Student: The target is an Fe2OG dioxygenase domain-containing protein from a marine sediment metagenome: MQEILPQHKVDVSKISNTTIFPIQILSYAWEDSEKLNKELREVILEKEKEGPGLQQSNVGGWHSEWDVLTWDYPCIKEFVQRIQQMSCHIAKVHGLKDDDDVNLSITGWANVMHPGGYHCPHTHPNNFWSGCYYIDDGDPYEEENEYSGNFEFIDPRAGSDMHTYDGLDCFPRYRYTPKSGMVLMFPSYVSHFVHPYVGPRVRVTIAFNVRILQ

The starting minibinder is: GQDERNEAFLRAFLPQQFRMFRPAAEAQFGWAGGDEAMHQKILDDLMNAFREQLREHAEANGLDLTPEQRERAEREMRAFLEATLEAVLEKRRQ

Tutor: Every structure and effect discussed here is a computed prediction, not a measurement.

Student: What do the binder replacements E26Q, Q28M and D45W do?

Tutor: This variant is predicted to bind far more weakly, so the start remains the baseline. Originally, E26 grazes the target's R173, Q28 touches its Y118 and P196, and D45 hydrogen-bonds to Y118. Tryptophan may disrupt that bond, but the variant cannot be placed reliably on the target.

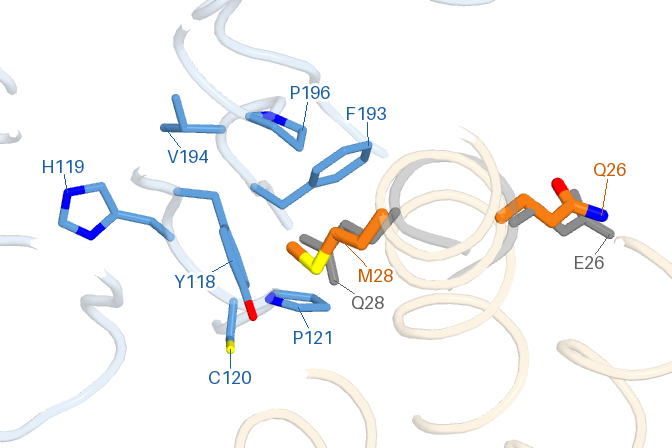
Q28M and E26Q near target Y118 and P196, with old side chains gray, new ones orange and target residues blue. Throughout, dashed lines are the polar contacts of just the one model drawn; only those that persist from model to model count as bonds in the text.

Student: What about Q28F with L89K?

Tutor: The pair is expected to enhance affinity and becomes the baseline. In helix 1, F28 keeps glutamine's contacts with target Y118 and P196 and adds C120 and F193. The ring probably fills this hydrophobic patch better. Position 89, in helix 3, makes no lasting contact, though its effect isn't separated out.

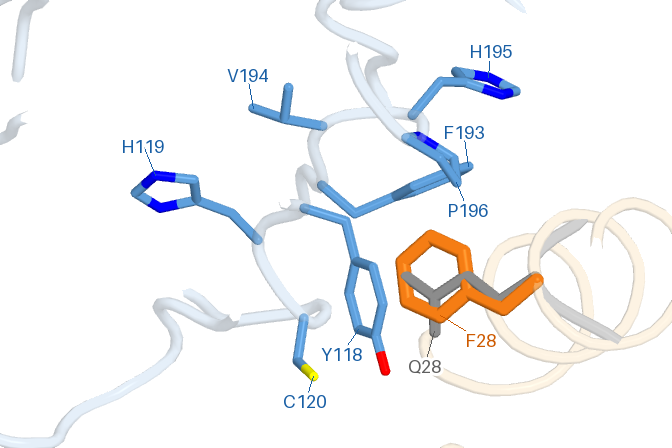
Q28F among target Y118, C120, F193 and P196.

Student: And M20F, A27I and M38K?

Tutor: This variant is predicted to bind more tightly, and all three join the baseline. Residue 20 trades target P121 and H122 for I154 and P156, keeping S191. I27 reaches target H195 as well as F193, while residue 38 stays off the interface. Larger nonpolar surfaces on helix 1 plausibly help, but no single replacement can take the credit.

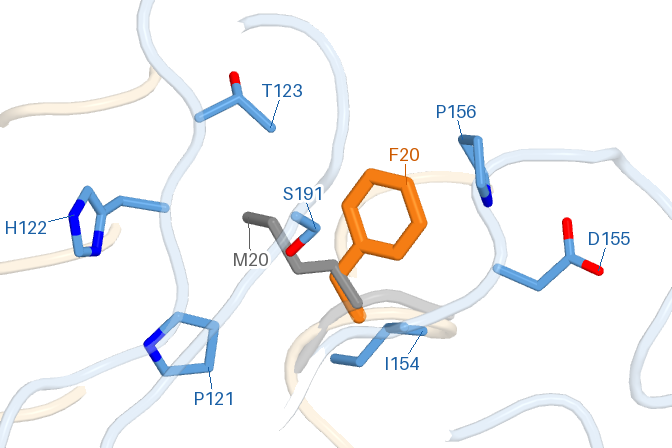
M20F with target P121, H122, I154, P156 and S191.

Student: How do F20Y, A24R and I42V fare?

Tutor: They make a much poorer predicted binder. Residue 20 loses target P156, and R24 brings its positive charge near the target's R173. Repulsion and crowding may explain why binder P23 and I27 also lose contacts. Residue 42 only skims target Y118 either way.

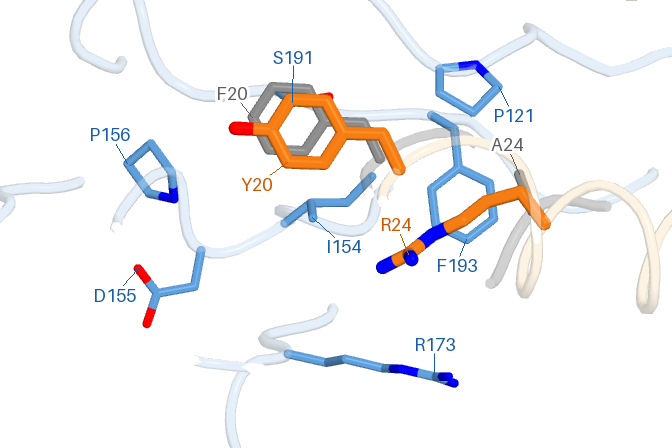
F20Y and A24R near target I154, P156, R173 and F193.

Student: What happens with D3E, G30R and H39A?

Tutor: They are predicted to be neutral and aren't carried forward. None of these positions consistently touches the target before or after, which probably explains the tolerance.

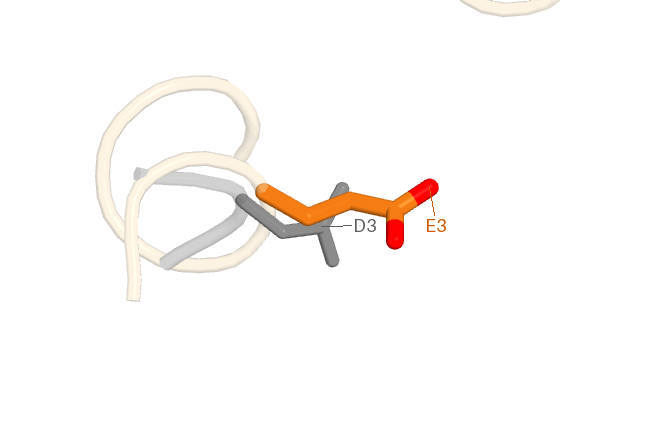
D3E, with no target residue close enough to draw.

Student: And R19M, F28S and A60K?

Tutor: Together they are expected to reduce affinity sharply. In the baseline, R19 meets target D161, A60 meets target P125, and F28 covers the patch around target F193. Losing that ring is a plausible cause, but there is no trustworthy model of the new complex to check.

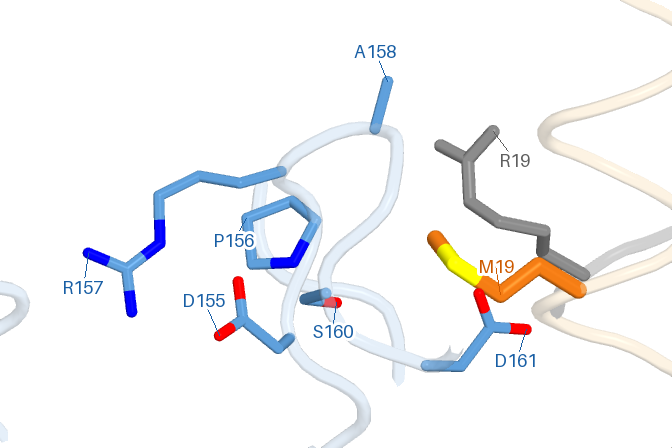
R19M beside target A158, S160 and D161.

Student: What do F20T, P23D and I27Q give?

Tutor: A variant predicted to bind more weakly. D23 forms a salt bridge with target R173 but gives up proline's contact with target I154. T20 no longer reaches target P156, while Q27 keeps isoleucine's partners. The charge pair apparently cannot make up for the lost nonpolar surface.

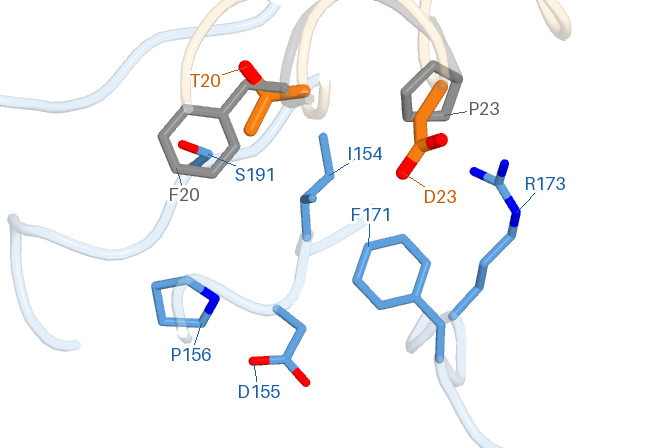
F20T and P23D with target I154, P156 and R173.

Student: How about F20Q and Q53E?

Tutor: Affinity is expected to stay about the same, and the baseline stands. Q20 loses target P156 but hydrogen-bonds to target S191 and the D155 backbone, perhaps compensating for the ring. In helix 2, E53 preserves glutamine's hydrogen bonds to target T123.

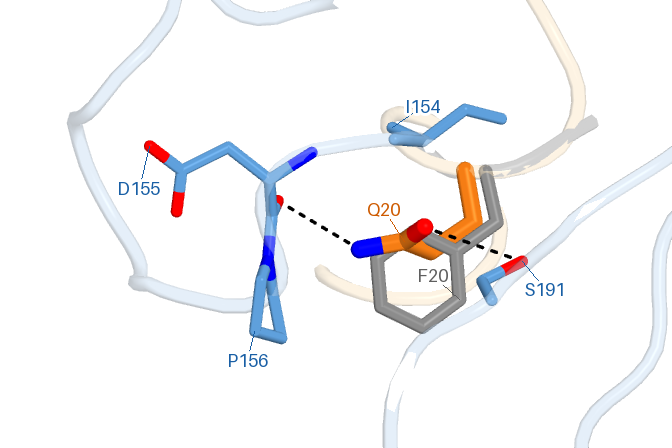
F20Q beside target I154, D155, P156 and S191.

Student: What is the effect of P23I, A24V and L46W?

Tutor: The set is predicted to be deleterious. I23 adds target D161, V24 keeps alanine's partners, and binder R19 gains a salt bridge to D161. W46 hydrogen-bonds to target Y118, but binder D45 loses its own bond there, and F20 and F28 lose target P156 and C120, respectively. The added bulk may displace well-seated neighbours.

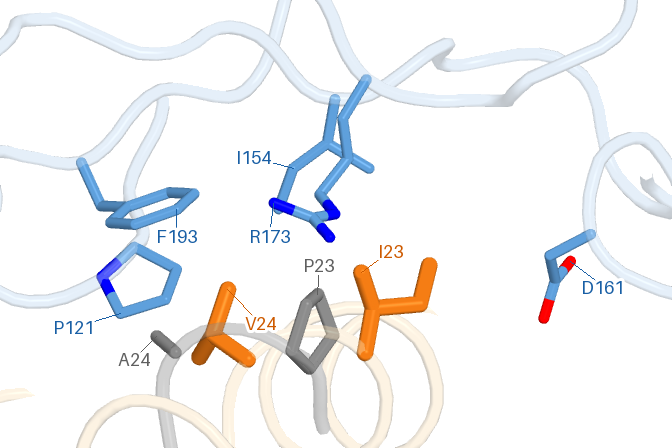
P23I and A24V near target P121, I154, D161 and F193.

Student: And F28W, D45I and L46M?

Tutor: This is a far poorer predicted binder. W28 adds a hydrogen bond to target H195, but I45 cannot make aspartate's bond to target Y118. Residue 46 leaves target C120, and binder I27 leaves target F193. These losses seem to outweigh the gain, though the blame can't be divided.

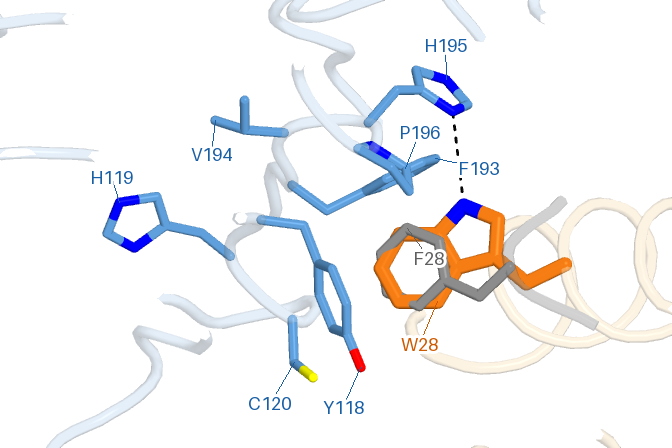
F28W among target Y118, F193, H195 and P196.

Student: What about A24Y, A49L and A60T?

Tutor: They are expected to reduce affinity greatly. In the baseline, A24 sits against target P121 and F193, A49 against target C120, and A60 against target P125. Larger side chains may not fit where the helices lie so close, but the variant's placement is too uncertain to show it.

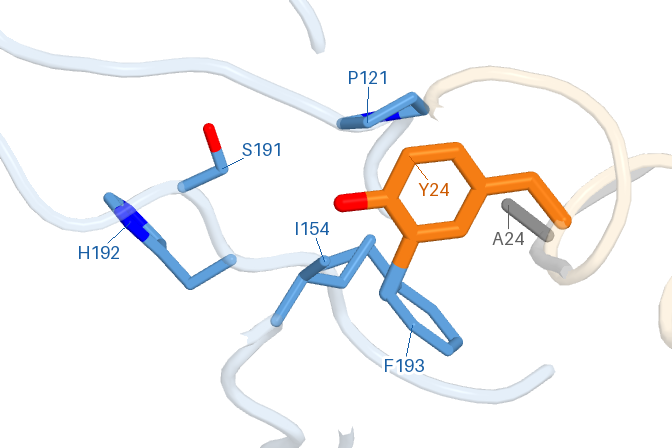
A24Y near target P121, I154 and F193.

Student: How do A24G, E56L and A60D compare with the baseline?

Tutor: They are predicted to be neutral overall and aren't kept. G24 loses most of alanine's contact. In helix 2, L56 rests on target P125, which glutamate only brushed, and D60 adds target N126. Small gains may offset a loss, or each change may matter little.

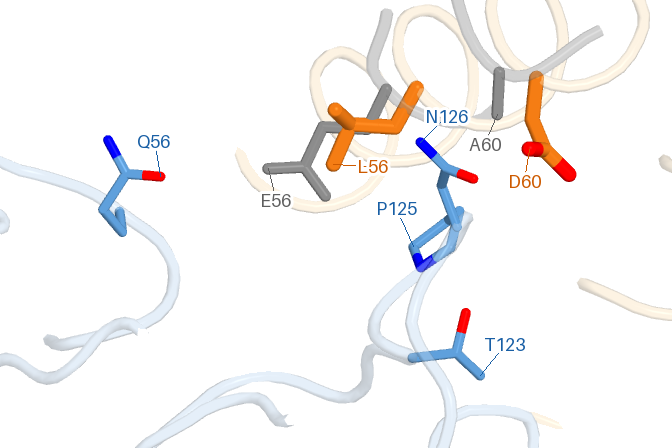
A60D and E56L by target Q56, T123, P125 and N126.

Student: And A24I with W31M?

Tutor: The variant is predicted to bind much more weakly. I24 still meets target P121 and F193, while M31 keeps target P196 but loses G116. Binder P23, I27 and F28 also shed contacts, suggesting that branched isoleucine, the missing tryptophan ring or both unsettle helix 1.

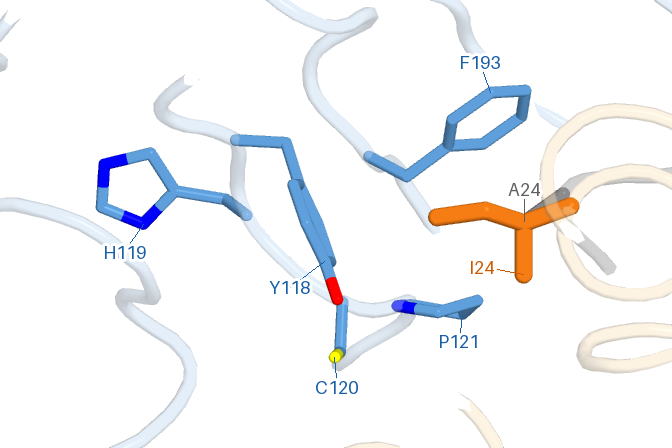
A24I with target C120, P121 and F193.

Student: What comes of A24K and H57F?

Tutor: They are predicted to be strongly deleterious. Phenylalanine cannot make H57's hydrogen bond to target T123, and lysine puts a long, charged chain where alanine meets target P121 and F193. Either could hurt, but no dependable arrangement of the complex emerges.

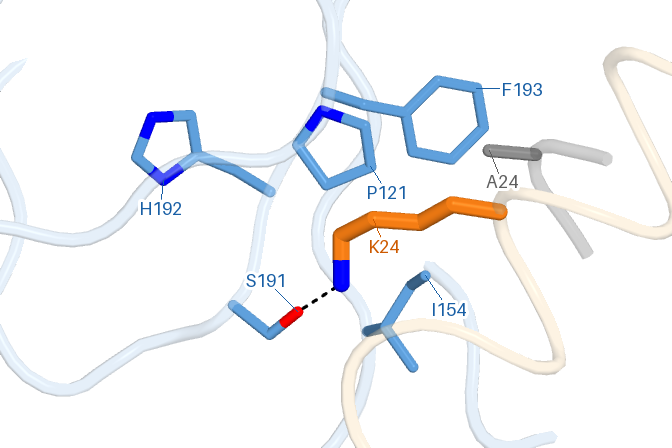
A24K near target P121, I154 and F193.

Student: How about F21Q and A60G?

Tutor: This is an about equally good predicted binder, so the baseline stays. Residue 21 now only grazes target P121, and residue 60 lets go of target P125. Those baseline contacts appear to contribute little.

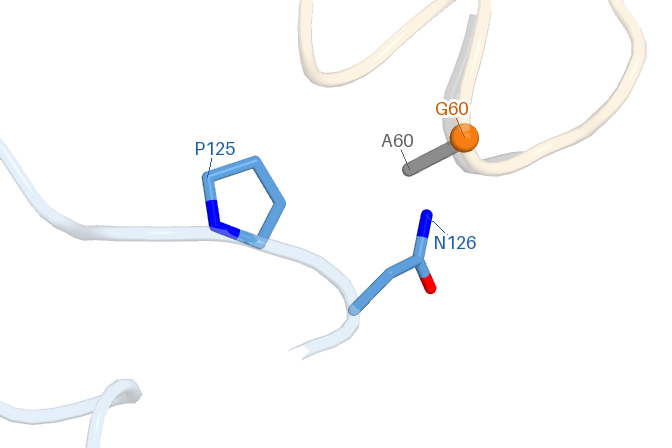
A60G beside target P125 and N126.

Student: What do A24G, I42F and D45E do?

Tutor: They are expected to reduce affinity substantially. G24 loosens its contacts, and F42 now lies against target Y118. E45 keeps target V59 but loses Y118, hydrogen bond included. Since A24G also appears in a neutral variant, suspicion falls on the changes around Y118, where the acid's length may matter.

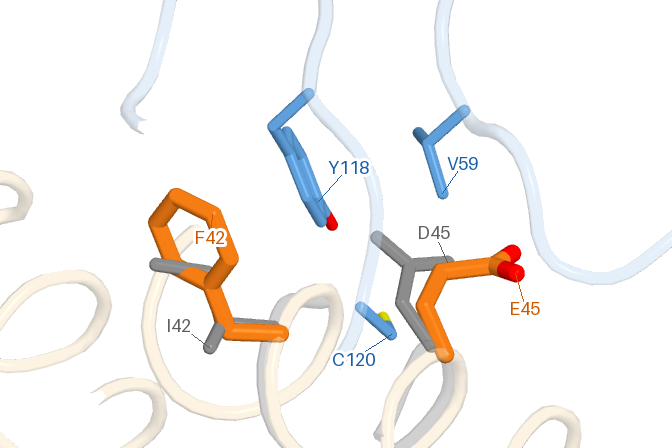
D45E and I42F with target V59, Y118 and C120.

Student: And K41R, D45S and A49Y?

Tutor: That combination is predicted to bind far more weakly. Residue 41 stays marginal, and S45 still hydrogen-bonds to target Y118, though it no longer nestles against it. Y49 reaches beyond target C120 to S57, P121 and H122, bonding to the P121 backbone. The contacts don't readily explain so large a drop.

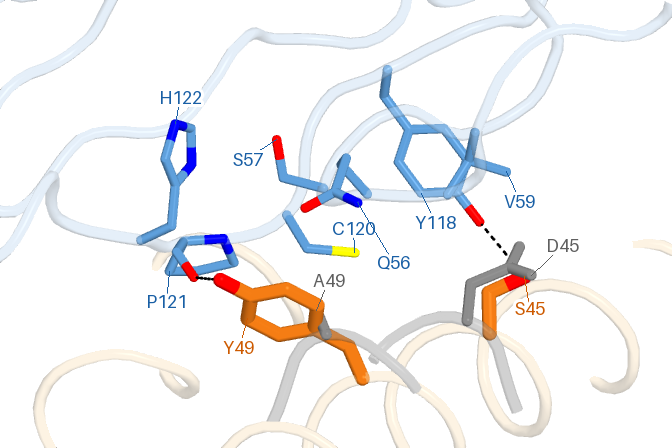
A49Y and D45S near target S57, Y118, C120 and P121.

Student: What about I27F, I42V and L46T?

Tutor: They yield a poorer predicted binder. Residue 27 keeps target H195 but trades F193 for Y147 and P196. V42 remains peripheral, T46 hardly reaches target C120, and binder D45 loses its hold on target Y118. Smaller side chains in helix 2 may leave that hydrogen bond unsupported.

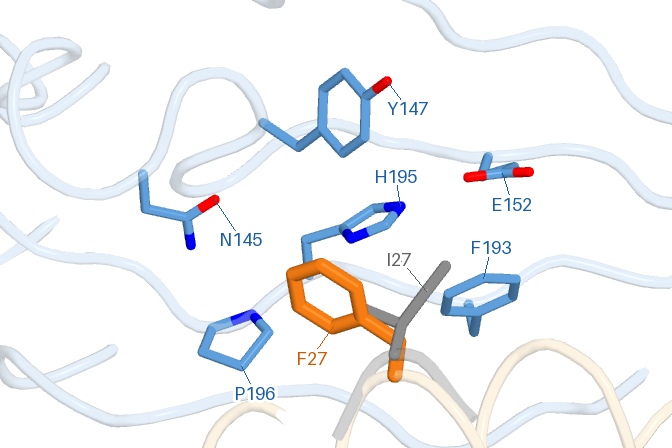
I27F among target Y147, F193, H195 and P196.

Student: Which design is best overall?

Tutor: The one carrying M20F, A27I, Q28F, M38K and L89K. It is predicted to bind far more tightly than the start, with a confidently modelled interface: GQDERNEAFLRAFLPQQFRFFRPAAEIFFGWAGGDEAKHQKILDDLMNAFREQLREHAEANGLDLTPEQRERAEREMRAFLEATLEAVKEKRRQ

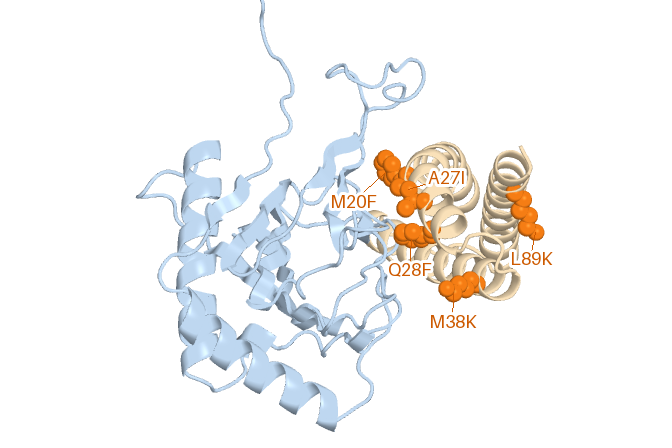
The final complex, with the target pale blue, the binder pale orange and side chains that differ from the start as orange spheres.

Student: So what does this target want from a binder?

Tutor: The predictions favor a hydrophobic face on helix 1: F28 against target Y118, C120, F193 and P196, I27 against target F193 and H195, and W31 by target G116 and P196. Position 20 suits phenylalanine against target I154 and P156, though a hydrogen-bonding glutamine appears tolerated.

On helix 2 they favor well-placed polar groups, with D45 bonding to target Y118, and H57 plus glutamine or glutamate at 53 bonding to target T123. L46 and a small A49 cover target C120.

They argue against enlarging binder positions 24 or 49, putting positive charge near target R173, or disturbing D45. Because the replacements come in groups, these preferences are inferences, but several variants gain contacts and still fare worse, so a new contact should be weighed against what it displaces.